The target is a cyclin N-terminal domain-containing protein from Fusarium, possibly a single domain of it: MSSYSTVPPCHSVARPLTDAFVDLYFMNYITAMAADAVPYLHRHPKYSTETCSCSGALSIKNTLPSLSSFIRTLVMAFKLPRVVMVASAVYLGRWRLQHPGASGSTPSASYRLVLTSMIIAVKHLYDNPPPNARWVRFLHKNGIHHFNLEHINSMEMEMLHDLGWDIGMSPADVRRVSEPVLFVLGSELLNYAQQC

The starting design is a 79-residue minibinder: MTEIEKQVFDIFKIAYVLFKFIKNGPDKSPEEFDKLAEQYLEEFIKKYKNPILKEILKEDIEDLREDHLKLKKEKKEEK

Modelled complex:
């Protein structure tokens, strides 16, 4: 939704793209951290062609979108604010530090880690967060049928135990995941001021 | 900074350069954007061998390309 304003064009043009760019950074951060935290090595039977990447992997790709697309779907479907993405990034970082060398036994391991981190973040930050059944319903509405309510309930409890029920965020936590964005935005503000 | 965070930061720097290209040059053609994006993608792939991060960068490039086309369309249809 655009509006006509007497504000200088430099401010009005820069703001919408800058906000989208910052959101892109946090989605990328979450994607990369989750994938690194529980990497899944696709295991191909060396002497079987039927269930390897020819059929099985293609089947998995057709029913489970890429991790980055999955995260974008979550953000868009639930209209998740930036603070939820920041909290999710913090929780993923804590989880990763506590589980060095973890690996996923299924292709969905990193997806489960992200989804659960976002559910916990929303429950921590919202006054009236959606129940887990609503997450299932929204995922199904968006074509993602890999998680039922029992799975999500179990994943949430497991993640809380893994985090030691420490779901608060310190200013240092927020600064650590946000610092690269602040650096780039500082450069952009300097360049903008020089042009205007 | 961990190795994975360095790679995410490099993706962010590339996205930032492409973002500035779009922001500073509404006259720029989609072909000019594509040439610049391909150059950065090739350099990233040579530097890092992580297929997940390659896909992230590809998706970011496509998102920025769509934003570029949207901005050009909006300027042609200004009322």

The site is a mostly helical surface. Binder helix 1 lies across a hydrophobic patch that includes target L17, F21, Y25, Y29, P180, F183 and V184. Binder helix 3 covers target T31, A32 and A35, and makes polar contacts with target N28, S66, S68 and R72. Every structure and binding outcome described here is computed, not measured.

The first design combines Y16→L and I56→Y, and is expected to reduce affinity. In the starting binder, Y16 on helix 1 rests against target F21, V184 and E188, while I56 on helix 3 meets target N28, T31 and A32. Leucine gives up an aromatic ring and tyrosine adds bulk, but the variant cannot be placed reliably on the target, and neither mutation can be singled out. Both are dropped.

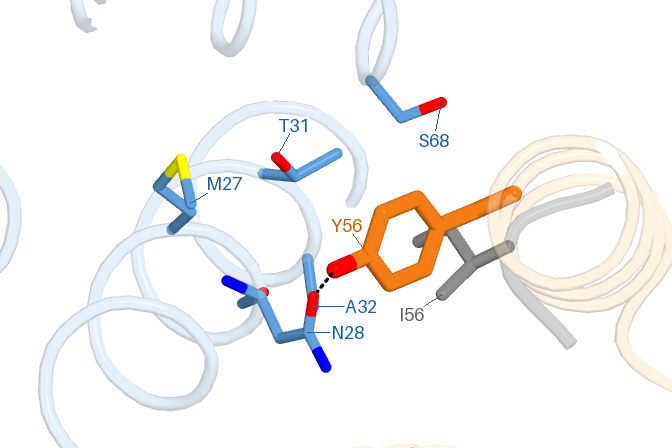
Binder I56→Y near target N28, T31 and A32, with the old side chain in gray, the new one in orange and target residues in blue. Throughout, dashed lines are the polar contacts of just the one model drawn; the text goes by what most predictions agree on, which may be fewer bonds.

With F19→L, the modelled interface improves. The phenylalanine on binder helix 1 touches target L17 and F21, whereas leucine keeps only F21. A smaller hydrophobic side chain may settle more easily beside that ring, though the contacts alone do not explain the gain. This becomes the best design so far.

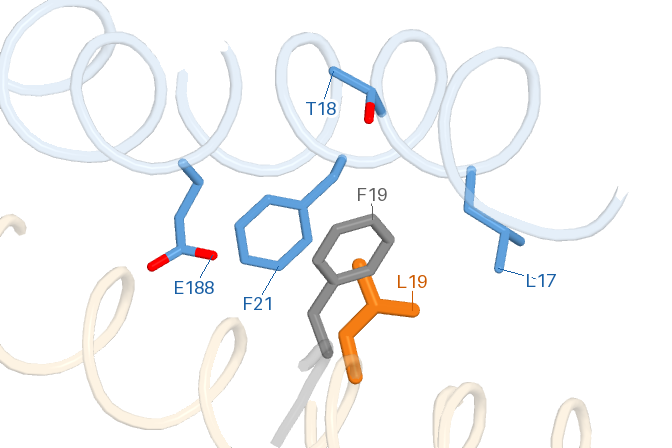
Binder F19→L beside target L17, T18, F21 and E188.

Adding N24→E and D67→V is computed to be strongly unfavorable. Neither binder N24 on helix 1 nor D67 on helix 3 has a lasting target contact beforehand, and the variant has no dependable binding position, so the cause is unclear. Neither mutation is kept.

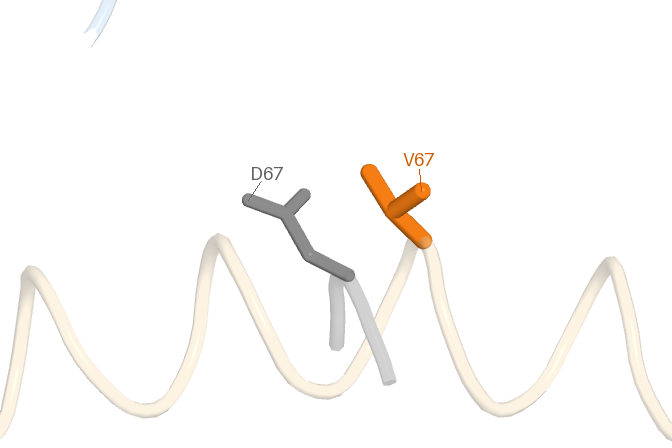
Binder D67→V, laid onto the earlier design's pose, with no target residue near enough to draw.

Next come I4→V and Y16→K, and the modelled interface deteriorates sharply. Valine preserves the contacts with target A32 and D36. Lysine still reaches target F21 but loses the tyrosine's contacts with V184 and E188, and binder F9 parts from target F183. Weaker packing along that target helix may explain the loss, and the pair is discarded.

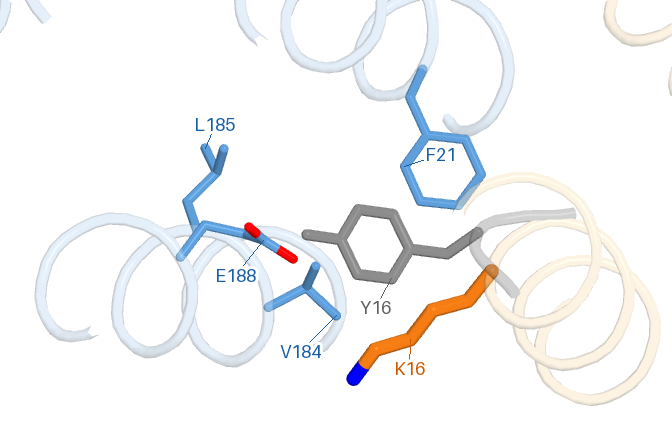
Binder Y16→K among target F21, V184, L185 and E188.

On its own, I4→V is expected to enhance affinity. Near the start of binder helix 1, both side chains lie against target A32 and D36, so the contacts do not reveal why trimming a carbon helps. The result does point to Y16→K as the damaging mutation in the previous design. V4 joins L19 in the best design so far.

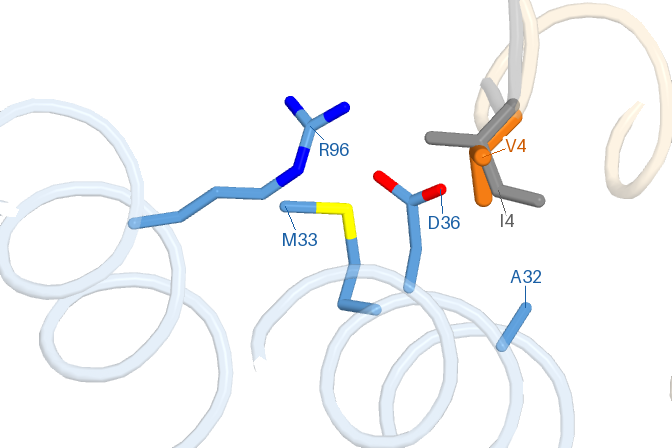
Binder I4→V next to target A32, M33, D36 and R96.

The combination of F12→A and D60→N is computed to be favorable. Binder F12, midway along helix 1, reaches target F21, Y25, V181 and V184, while alanine sits against F21, L24 and Y25. On helix 3, asparagine keeps the aspartate's hydrogen bond to target N28 without the charge, but no longer touches target L24.

The binder also shifts. Its M1 and E5 meet target P180 and its F9 meets target F21, while its V4 leaves target A32 and D36 and its E5 loses a hydrogen bond to target Y29. Removing the ring may let the helix reseat, but the effects of the two mutations cannot be separated. Both carry forward.

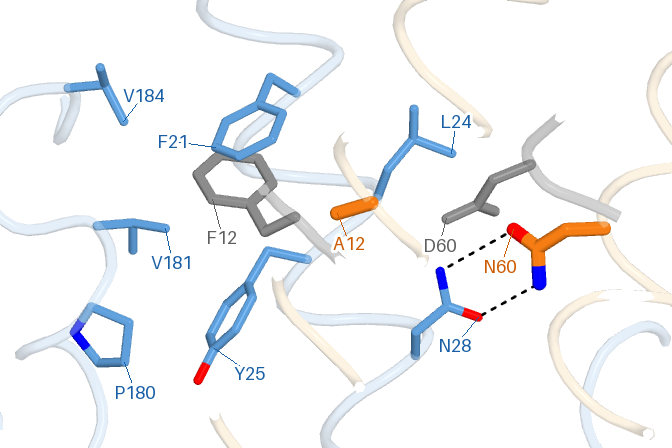
Binder F12→A and D60→N with surrounding target residues, including F21, L24, Y25, N28 and V184.

Taken alone, N24→E leaves predicted affinity essentially unchanged. Neither side chain at this binder position engages the target consistently, so the added charge has no evident partner. The best design so far keeps N24.

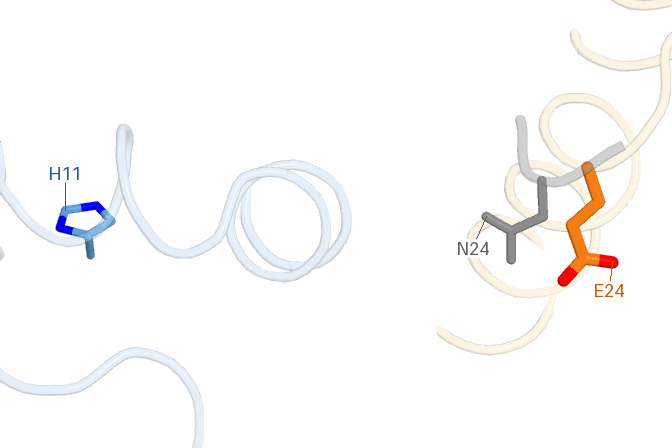
Binder N24→E with target H11.

A12→I is expected to reduce affinity greatly. Binder A12 nestles against target F21, L24 and Y25, and with isoleucine there the complex has no trustworthy arrangement. Size alone is an unlikely reason, since earlier designs accommodate phenylalanine. Isoleucine branches close to the backbone, and that shape may fit poorly where the helices meet. Alanine stays.

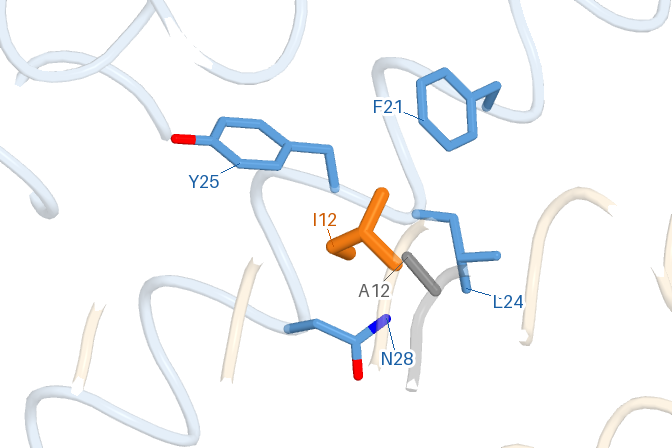
Binder A12→I facing target F21, L24, Y25 and N28.

When V8→E, K13→W and E55→Y arrive together, the modelled interface deteriorates severely. Beforehand, binder V8 lies against target Y25, N28 and Y29, binder K13 touches target F21, and binder E55 on helix 3 has no regular partner on the target. Burying a charge in place of valine could be costly, but the variant's placement is uncertain and any of the three might be responsible. All are left behind.

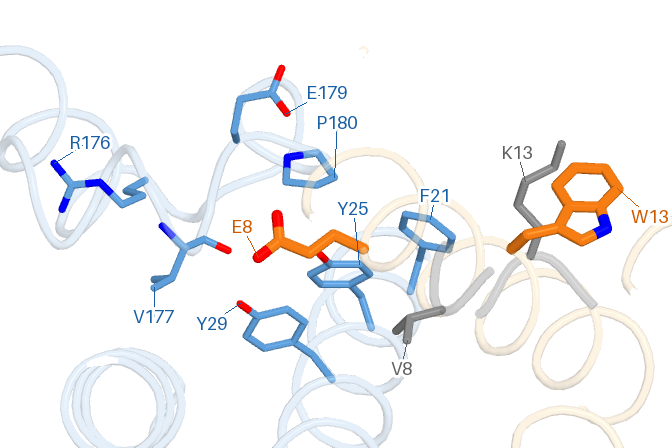
Binder V8→E and K13→W, laid onto the earlier design's pose, near target F21, Y25, Y29 and P180.

I56→H is computed to be unfavorable. The isoleucine rests on target N28, T31 and A32, while histidine hydrogen-bonds to N28 and T31 and stays against T31 and A32. Elsewhere, binder V4, E5 and Y16 gain interactions with target M33, Y29 and L24, respectively, but binder E5 loses target P180 and binder E59 loses its hydrogen bond to target S68. The new bonds may not repay that loss and the cost of stripping water from a polar ring. Isoleucine remains.

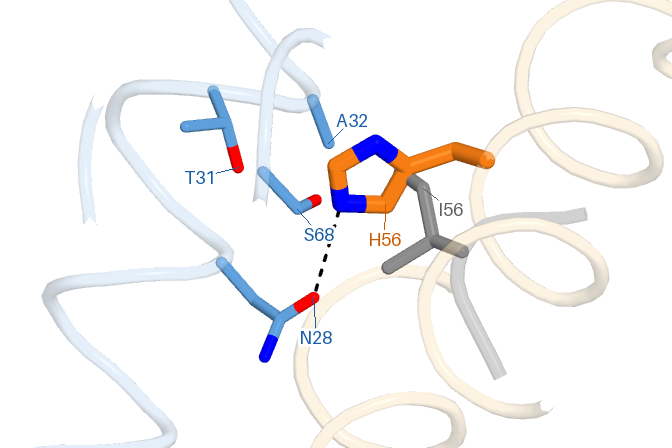
Binder I56→H beside target N28, T31, A32 and S68.

A design carrying A15→N, L19→M and D67→I is expected to enhance affinity. On binder helix 1, position 15 trades target L24 for F21. Binder L19 by now only grazes target A20, whereas the flexible methionine reaches target L17 and F21. Binder D67, which at this stage forms a salt bridge with target R72, gives way to an isoleucine against target L17.

The binder moves again, restoring its V4 contacts with target A32 and D36 and its E5 hydrogen bond to target Y29. Its M1 and E5 leave target P180, and its F9 leaves target F21. Better hydrophobic cover of target L17 is a plausible benefit, though no single mutation can take the credit. All three enter the best design so far.

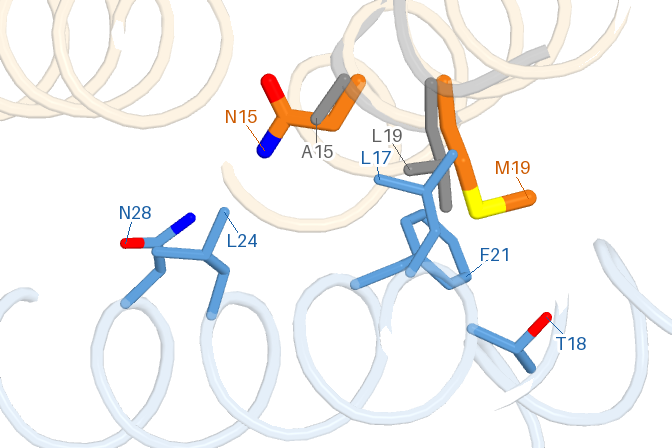
Binder L19→M and A15→N near target L17, F21 and L24, with the old binder laid onto the new pose.

With D63→E, the modelled interface holds steady. Both acids on binder helix 3 form a salt bridge with target R72, whose long side chain can presumably adapt to either length. Aspartate is retained.

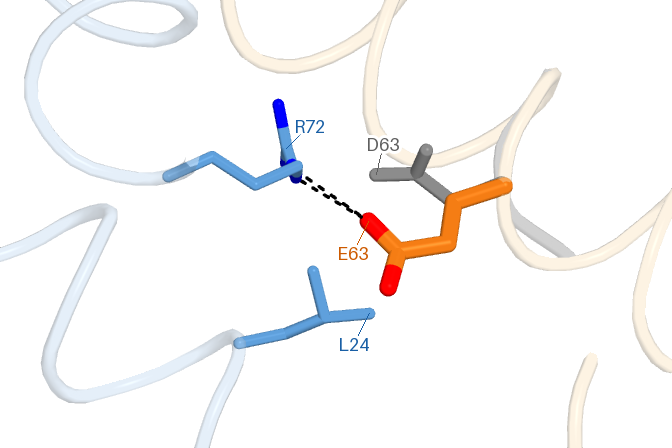
Binder D63→E with target L24 and R72.

Y16→K, now on its own, is computed to be roughly neutral. The tyrosine contacts target F21, V184, L185 and E188, while lysine lies along F21 and V184 and hydrogen-bonds to the V184 backbone. Binder K13 also gains target V184, and binder E59 loses its hydrogen bond to target S66. Unlike in the earlier design, lysine stays in touch with target V184, which may be why it is tolerated here. The best design so far keeps tyrosine.

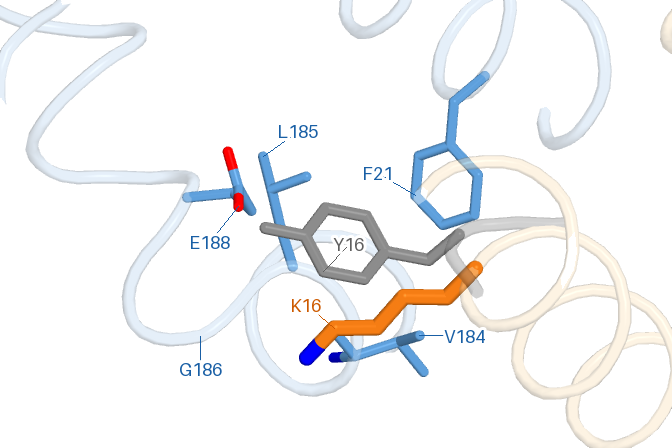
Binder Y16→K alongside target F21, V184, L185, G186 and E188.

Applied to the current binder, N24→E is expected to reduce affinity substantially. Position 24 still has no persistent target contact with either side chain, yet the binder shifts. Its I11 gains target N28 and A32 and its N15 gains target Y25, while its V4 loses target A32 and its E5 loses target Y29. The local contacts do not explain why a previously neutral mutation has this effect. It is not kept.

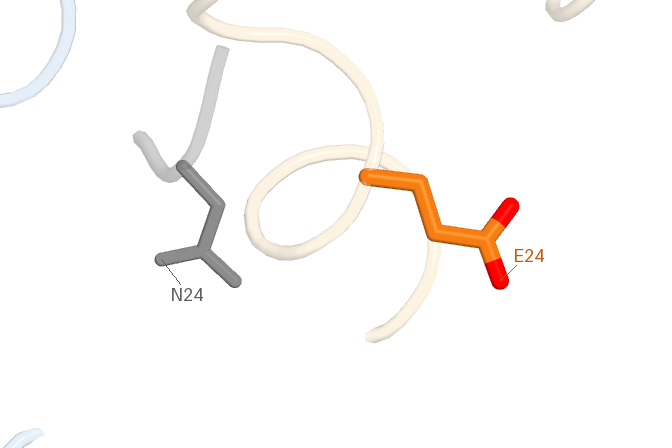
Binder N24→E, with the old binder laid onto the new pose and no target residue close enough to show.

Pairing I22→L with E59→G makes the modelled interface deteriorate markedly. Binder I22 on helix 1 leans on target L17, which leucine only brushes. On helix 3, glycine removes the glutamate's hydrogen bonds to target S66 and S68, and the binder changes position. Glycine also tends to destabilize helices, but either mutation could contribute, and both are dropped.

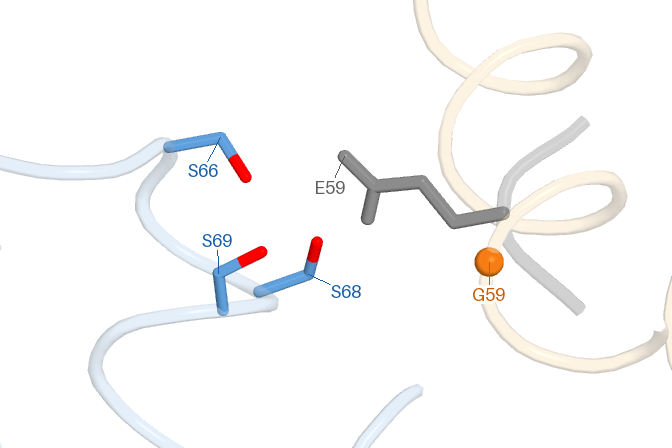
Binder E59→G opposite target S66, S68 and S69.

The best design overall carries I4→V, F12→A, A15→N, F19→M, D60→N and D67→I: MTEVEKQVFDIAKINYVLMKFIKNGPDKSPEEFDKLAEQYLEEFIKKYKNPILKEILKENIEDLREIHLKLKKEKKEEK

Its interface is confidently predicted, and is computed to be far more favorable than that of the starting design.

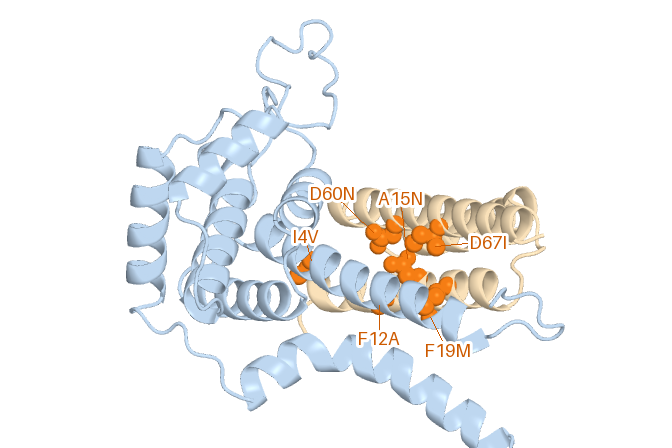
The whole final complex, with the target in pale blue, the binder in pale orange and side chains that differ from the start as orange spheres.

For this target, the predictions favor a largely hydrophobic face on binder helix 1. That means valine at position 4 against target A32 and D36, valine at 8 and alanine at 12 against target Y25, and phenylalanine at 9 against target P180, F183 and V184. Binder position 16 appears to need a side chain that reaches target F21 and V184, which tyrosine does more consistently than lysine. Binder M19, I22 and I67 form a nonpolar cluster around target L17.

On helix 3, the predictions favor isoleucine at 56 followed by well-matched polar groups: binder E59 for target S66 and S68, binder N60 for target N28, and either acid at 63 for target R72. They argue against isoleucine at binder position 12 and histidine at 56, and make glutamate at 24 a risk. Glutamate at 8 and glycine at 59 also look best avoided, although each appears only alongside other mutations.